Q: The target is an S-protein homolog from Turnera subulata, and the binder is a nanobody.

Target sequence: MTAAQVAQPEDANPNFLILAPMKVYVENGLENNSEFTIHCKSADDDLGVHVIKGGEKYEWRFRVNFLGTTLYFCGVSTKHGSGVYDLYDAPRDLTGMNGVVGWRYGPDY

Starting design: EVQLVESGGGLVQPGGSLRLSCAASGFISSNALLSWVRQAPGKGLEWVSYIIVGSGRTNYADSVKGRFTISRDNSKNTLYLQMNSLRAEDTASYYCARMDFFDPNGDVWGQGTLVTVSS

Here is the predicted structure of the unmutated complex.
Amino acid sequence: MTAAQVAQPEDANPNFLILAPMKVYVENGLENNSEFTIHCKSADDDLGVHVIKGGEKYEWRFRVNFLGTTLYFCGVSTKHGSGVYDLYDAPRDLTGMNGVVGWRYGPDY
Amino acid sequence: EVQLVESGGGLVQPGGSLRLSCAASGFISSNALLSWVRQAPGKGLEWVSYIIVGSGRTNYADSVKGRFTISRDNSKNTLYLQMNSLRAEDTASYYCARMDFFDPNGDVWGQGTLVTVSS
Repeated sequence: MTAAQVAQPEDANPNFLILAPMKVYVENGLENNSEFTIHCKSADDDLGVHVIKGGEKYEWRFRVNFLGTTLYFCGVSTKHGSGVYDLYDAPRDLTGMNGVVGWRYGPDY
Repeated sequence: EVQLVESGGGLVQPGGSLRLSCAASGFISSNALLSWVRQAPGKGLEWVSYIIVGSGRTNYADSVKGRFTISRDNSKNTLYLQMNSLRAEDTASYYCARMDFFDPNGDVWGQGTLVTVSS
């Protein structure tokens, strides 16, 4: 019941390595209700292609892998061009306390 | 069509160095990501390092930071992984991969090259 809550670091088990669920989101901040297309992948997962309308966001949830090395790479494409971004990188992002990593694509007013 | 061929693996003592090469044939767009991924015997895949072709941005797994360096020679269409200060835990098959997030033919992987670090 509560053994996982009192576990010491050396008592590492699946619950010790299963951190709070992580969420990543990407807001569409493009002007004029422009869309972007996003395709995110990790070593083991392909999240598929999604079209995100202006003012909306794309999000997904996961738990970091056992080694703390989870990475998500995303291709983002618009009518004006495309790019590739590492939108989750566990060494960089796992230190967040709320389990949420947010991105915004487009100009910041 | 893109094809990838790795080379440079072998047996090396702890503390030693190796340089892996990944020769690419075919066009690699600025929308691609090139990476080194390794698989230790009986284990899953682990991303080691990557370079985003368009931006040139690189990153490394914490386990290899400071010891491994990824680089690319665009004139030779070749990706490199310089591995220094090798450890027994670096023993793995190392794969070069190209991920292109909008290529309907999917991702491209090499056949792998074995690195053995023997103490």

With each chain numbered sequentially, not by an antibody scheme, how does the binder sit?

A: Mostly against the target's strands. In CDR3, F101 and F102 cover a patch including target H39, F73 and G75, while D107 pairs with target K41. In CDR2, Y50 and R57 meet target D86, and I52 rests on target V84. CDR1 reaches target S82, and framework W47 lies on target L71. All structures and binding changes here are computed predictions, not observations.

Q: Does N31F enhance binding to the target?

A: No, it is predicted to reduce binding. N31 in CDR1 hydrogen-bonds to target S82, which a phenyl ring cannot do, and the variant has no reliable placement. The starting sequence remains the working design.

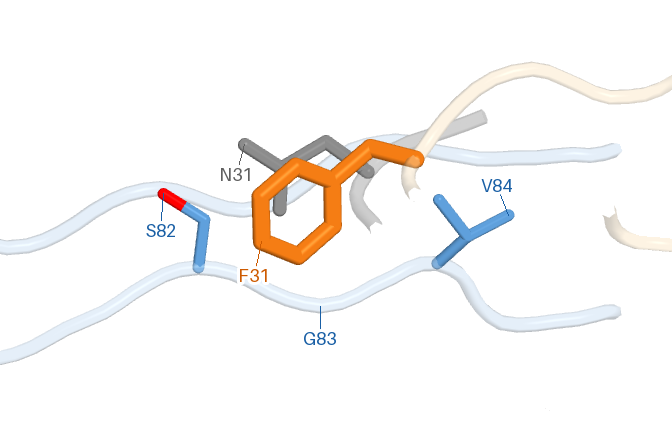
N31F beside target S82, G83 and V84, with the old side chain gray, the new one orange and target residues blue. The close-ups each come from a single predicted structure, whose polar contacts are dashed; the description keeps to bonds found in a majority of the models.

Q: Does L33V with F101W show enhanced affinity over the working design?

A: No, predicted affinity is diminished. L33 in CDR1 touches target F73 and V84, as does F101, which also reaches H39, K41, C74 and G75. Shrinking one side chain and enlarging the other may spoil their shared fit, though the new contacts are uncertain.

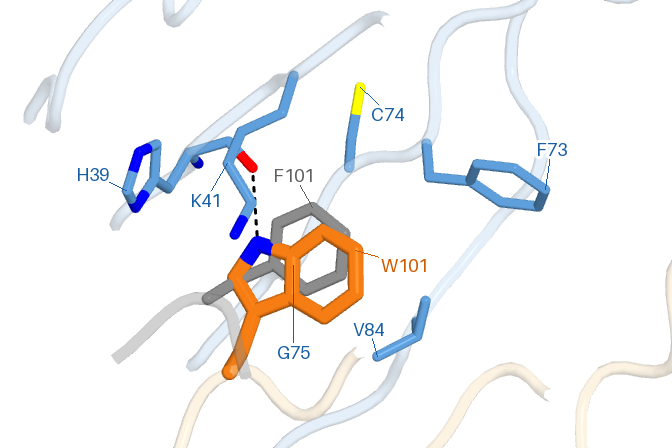
F101W among target H39, K41, F73 and V84.

Q: What's the likely effect of S30H, G54S and D100E together?

A: Likely a large gain in binding, and all three enter the working design. Position 30 still has no stable contact, S54 in CDR2 now grazes target V84, and position 100 goes from brushing target K41 to hydrogen-bonding it through the binder's backbone. F102 also gains target T37 and H39. CDR3 may be seated better, but no single mutation can take the credit.

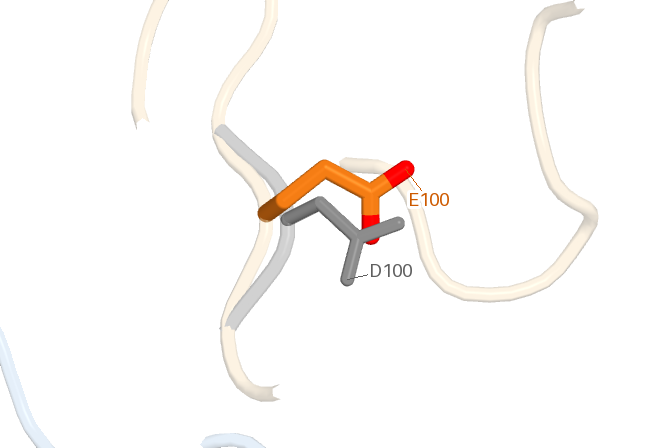
D100E, with no target residue near enough to draw.

Q: How should Y50V with F102M affect complex formation?

A: It is predicted to be strongly disfavoured, with no dependable pose. Y50 lies against target L71 and F73 and hydrogen-bonds to D86, while F102 spans target T37, H39 and G75 through S77. Both rings go at once, so either loss could be responsible.

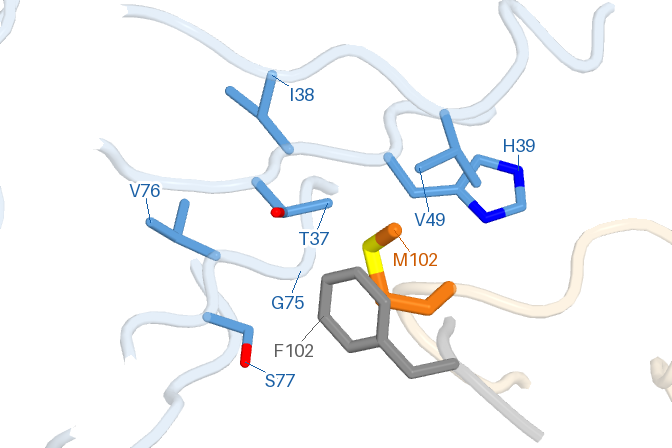
F102M overlaid on the earlier pose, near target T37, H39 and G75 through S77.

Q: Does Y50F with F102I lose or gain affinity?

A: It loses a great deal of predicted affinity, and its placement is unclear. F50 keeps the ring but lacks the hydroxyl for bonding to target D86. Branched I102 probably covers the surface around target G75 less well than a flat ring.

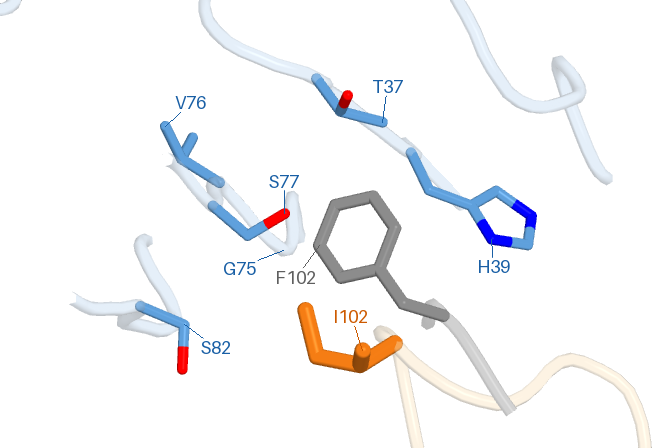
F102I near target T37, H39, G75 and S77.

Q: Is N31F a gain or a loss on the present working design?

A: Seemingly a loss, by the prediction. This time the ring settles against target S82, replacing the hydrogen bond from N31. That suggests nonpolar contact is a poor substitute for a polar partner at this serine.

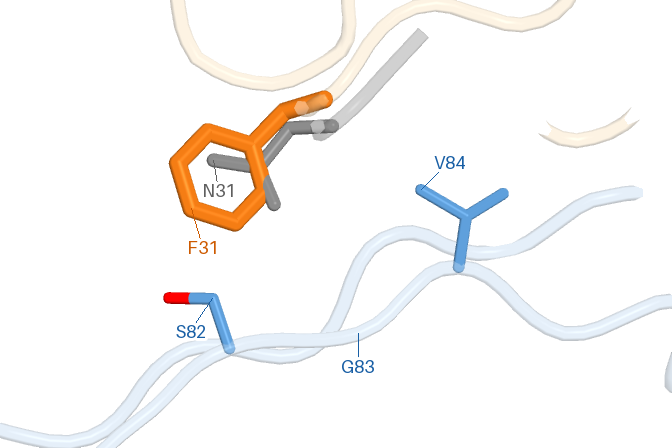
N31F alongside target S82, G83 and V84.

Q: Does F102Y enhance binding?

A: No, modelled binding falls sharply, and no clear pose emerges. The only addition is a hydroxyl on the ring lying over target T37, H39 and G75 through S77. The site may lack room for it, or a partner to compensate for stripping away its water.

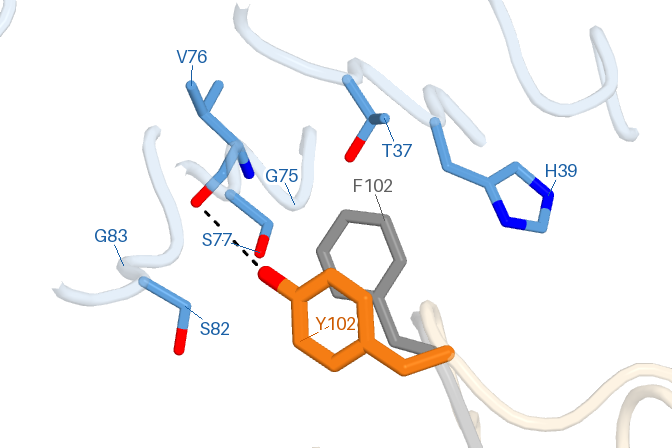
F102Y near target T37, H39, S77 and S82.

Q: Does combining N31F, N59Q and N105D give enhanced affinity?

A: No, computed affinity is greatly diminished. F31 again trades a hydrogen bond for packing at target S82. In CDR2, N59 hydrogen-bonds to target D89, whereas Q59 only skims it. Position 105 in CDR3 has no lasting contact either way. The loss exceeds that of N31F alone, so the other mutations appear to add a cost between them.

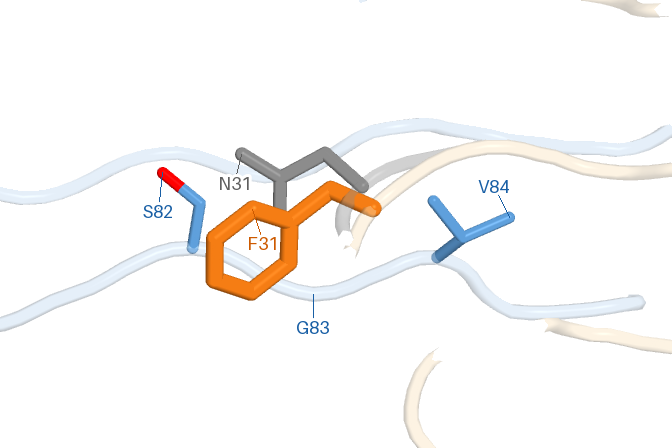
N31F with target S82 through V84.

Q: What's the likely effect of A32S with N59Q?

A: Likely a gain in binding, and both are carried forward. In CDR1, S32 brushes target V84 where A32 has no regular contact, while Q59 gives up the bond to target D89. The binder's backbone hydrogen bond to target H39 moves from F101 to F102. The loops may settle differently, but these contacts do not clearly explain the gain.

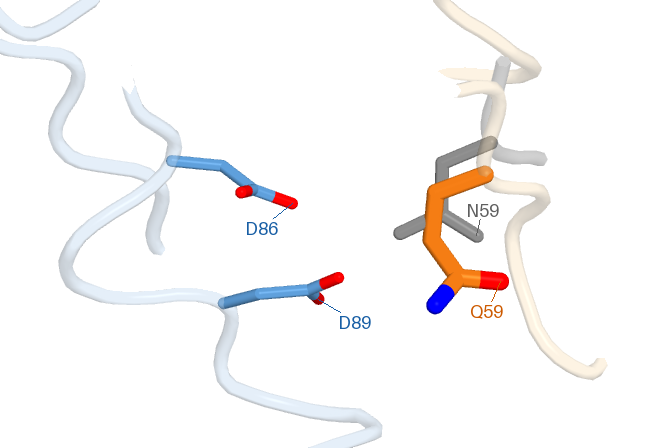
N59Q near target D86 and D89.

Q: What is predicted for complex formation with L33I, S54M and R57T?

A: It is strongly disfavoured in the prediction, without a settled pose. In the working design, L33 touches target F73, S54 now hydrogen-bonds to the backbone of target V84, and R57 forms a salt bridge with target D86. This round reshapes the first side chain and removes the hydroxyl and the charge from the others, any of which could matter.

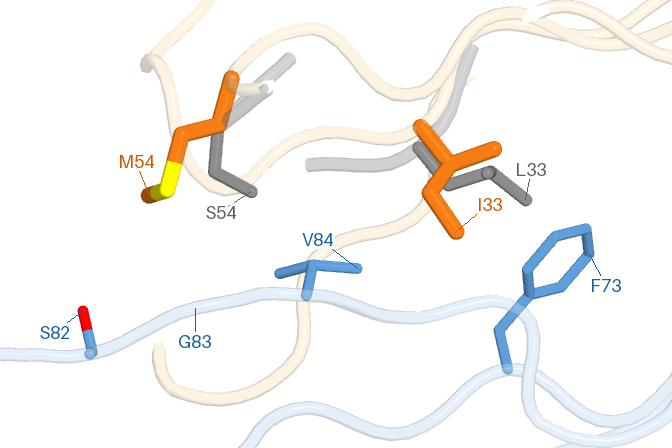
S54M and L33I near target F73 and S82 through V84.

Q: Does the variant with E100G, F101L and G106A lose or gain affinity?

A: It is expected to lose heavily, and its contacts cannot be assigned. E100 bonds to target K41 through the binder's backbone, and G106 grazes the same lysine. Leucine probably cannot fill the broad footprint of F101, while adding one glycine and removing another may alter the shape of CDR3.

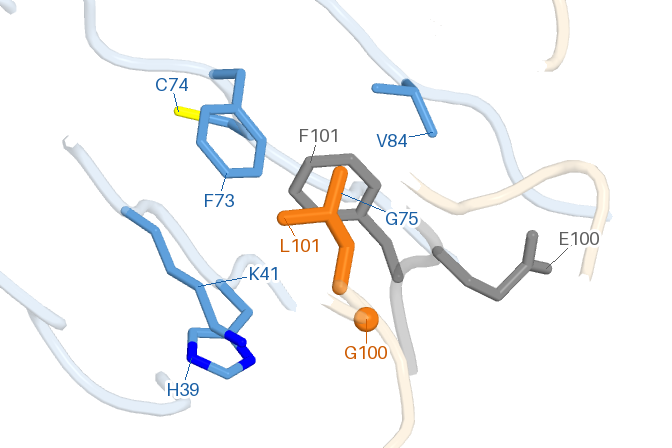
F101L and E100G near target H39, K41, F73 and V84.

Q: Is S32G with I52Y a gain or a loss for binding?

A: Seemingly a large loss, with no trustworthy pose predicted. I52 fits against target V84, Y85 and D86, where tyrosine may be too bulky. S32 only brushes target V84, but glycine could loosen CDR1.

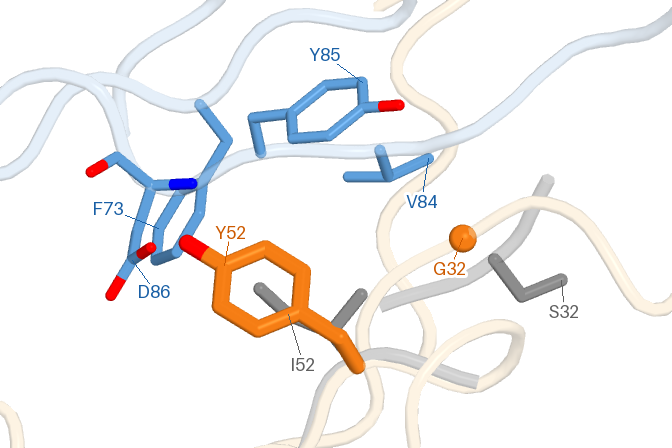
I52Y and S32G overlaid on the earlier pose, near target F73 and V84 through D86.

Q: Does D103T enhance binding?

A: Yes, it is predicted to enhance binding, and T103 joins the working design. Neither side chain at this CDR3 position holds a contact with the target, so contacts do not explain the result. A neutral, branched residue might help position neighbouring F102.

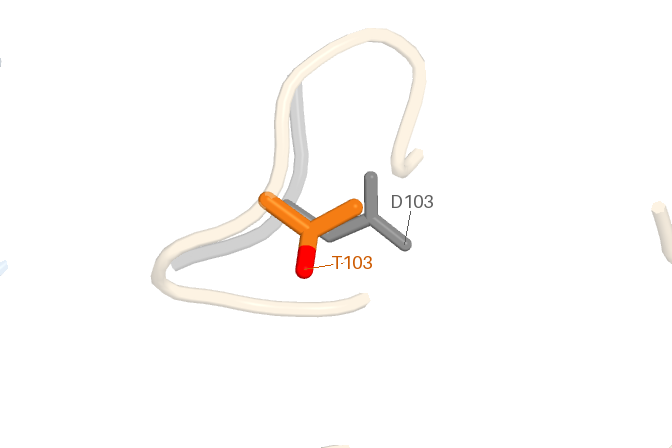
D103T, with no target residue close enough to show.

Q: Does D107R show enhanced affinity over the working design?

A: No, predicted affinity is much diminished, and the variant finds no definite placement. D107 forms a salt bridge with target K41. Arginine would put one positive charge beside another, so this single mutation suggests that the charge pairing matters.

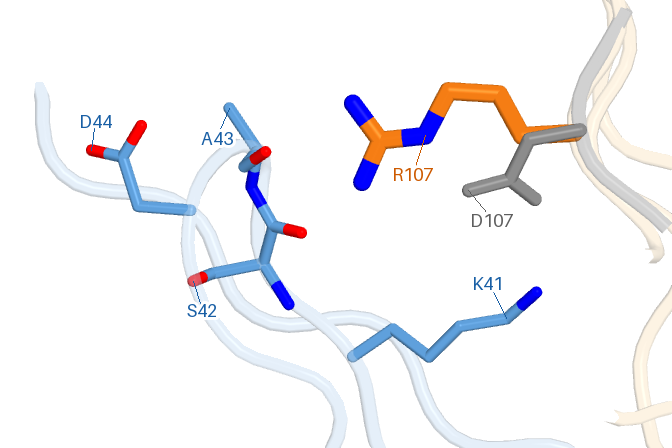
D107R overlaid on the earlier pose, near target K41 through D44.

Q: What's the likely effect of M99V with E100Q?

A: Likely a large loss in binding. In CDR3, M99 lies against target K41, which the shorter valine hardly reaches, while Q100 keeps the backbone bond. Farther away, H30 and N31 lose their hydrogen bonds to target S82, and I52 loses target Y85. The mutations seem to shift the binder well beyond their own loop.

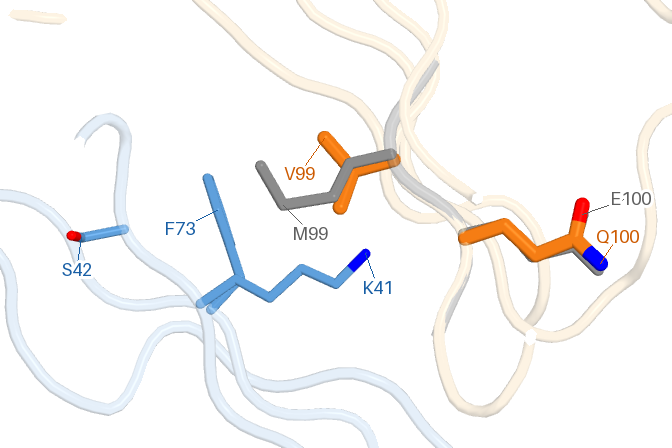
M99V and E100Q near target K41, S42 and F73.

Q: How should S32F with F102T affect complex formation?

A: It is predicted to be heavily disfavoured, leaving the pose unresolved. By now F102 also reaches target I38 and V49, and threonine is probably too small for so wide a patch. F32 meanwhile adds bulk where serine just meets target V84.

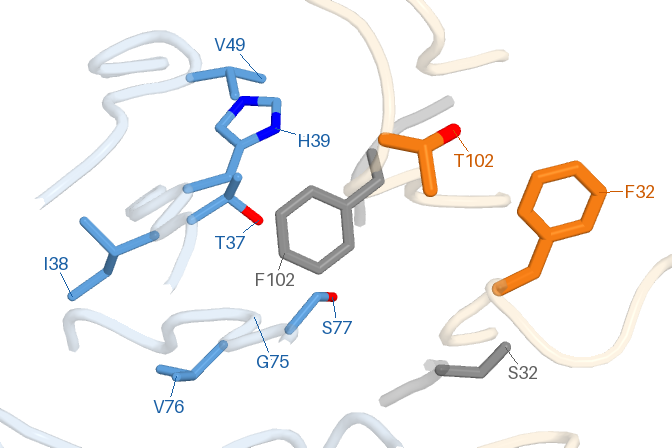
F102T and S32F with target T37 through H39, V49 and G75 through S77.

Q: Does the variant with S32M, I52W and D107G lose or gain affinity?

A: It loses substantially in the prediction and has no convincing pose. Methionine and tryptophan may crowd target V84, which S32 and I52 both reach, and glycine removes the salt bridge to target K41. Their shares cannot be separated.

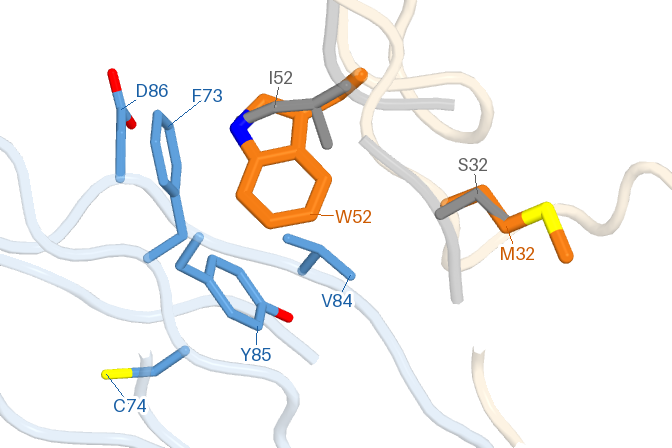
I52W and S32M overlaid on the earlier pose, near target F73, C74 and V84 through D86.

Q: Is I52F with R57I a gain or a loss?

A: A large loss, as modelled. F52 keeps the contacts of I52 with target V84, Y85 and D86, and M99 gains target F73. I57, however, gives up the salt bridge to target D86 and holds no other contact. That is the likelier cause, even though it also removes a positive charge near target R92, but this round does not isolate it.

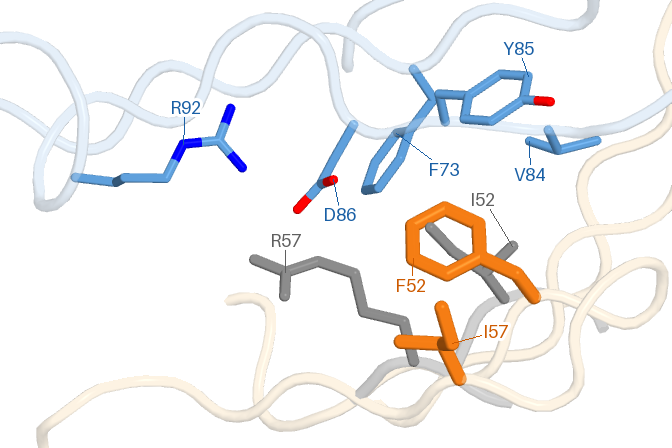
I52F and R57I near target V84, Y85, D86 and R92.

Q: Which design comes out best overall?

A: The one carrying S30H, A32S, G54S, N59Q, D100E and D103T. It is predicted to bind far better than the start, with a confidently modelled interface.

Final design: EVQLVESGGGLVQPGGSLRLSCAASGFISHNSLLSWVRQAPGKGLEWVSYIIVSSGRTQYADSVKGRFTISRDNSKNTLYLQMNSLRAEDTASYYCARMEFFTPNGDVWGQGTLVTVSS

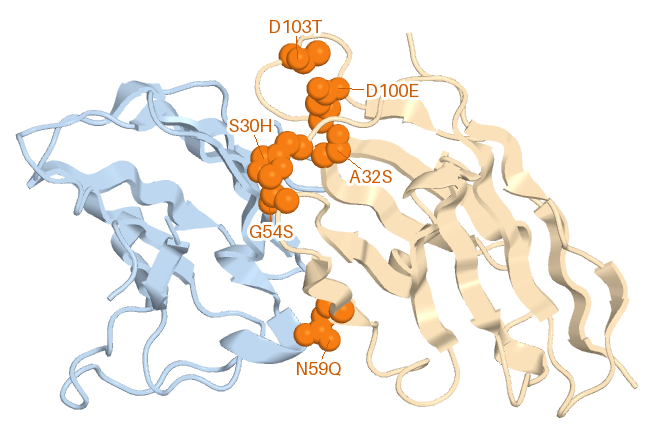
The whole final complex, with the target pale blue, the binder pale orange and side chains that differ from the start as orange spheres.

Q: What does this target want from a binder?

A: The predictions favour flat, nonpolar rings on its strands: F101 over target H39, K41, F73 and V84, and F102 over target T37 through H39 and G75 through S77. The evidence is firmest at 102, where even tyrosine is costly. L33, W47, Y50 and I52 extend the nonpolar cover across target L71, F73 and V84.

Around that core, they favour matched polar partners. Target K41 takes an acid at binder position 107, the long side chain of M99 and the backbone of E100. Target D86 takes the charge of R57 and the hydroxyl of Y50. H30 and N31 hydrogen-bond to target S82, and the small S54 to the backbone of target V84. Away from direct contact, threonine is preferred to aspartate at binder position 103.

They argue against phenylalanine at binder position 31 and arginine at 107. Bulky residues at 32 or 52, replacements for F101, and loss of either partner of target D86 also look unfavourable, though that evidence comes only from combined mutations.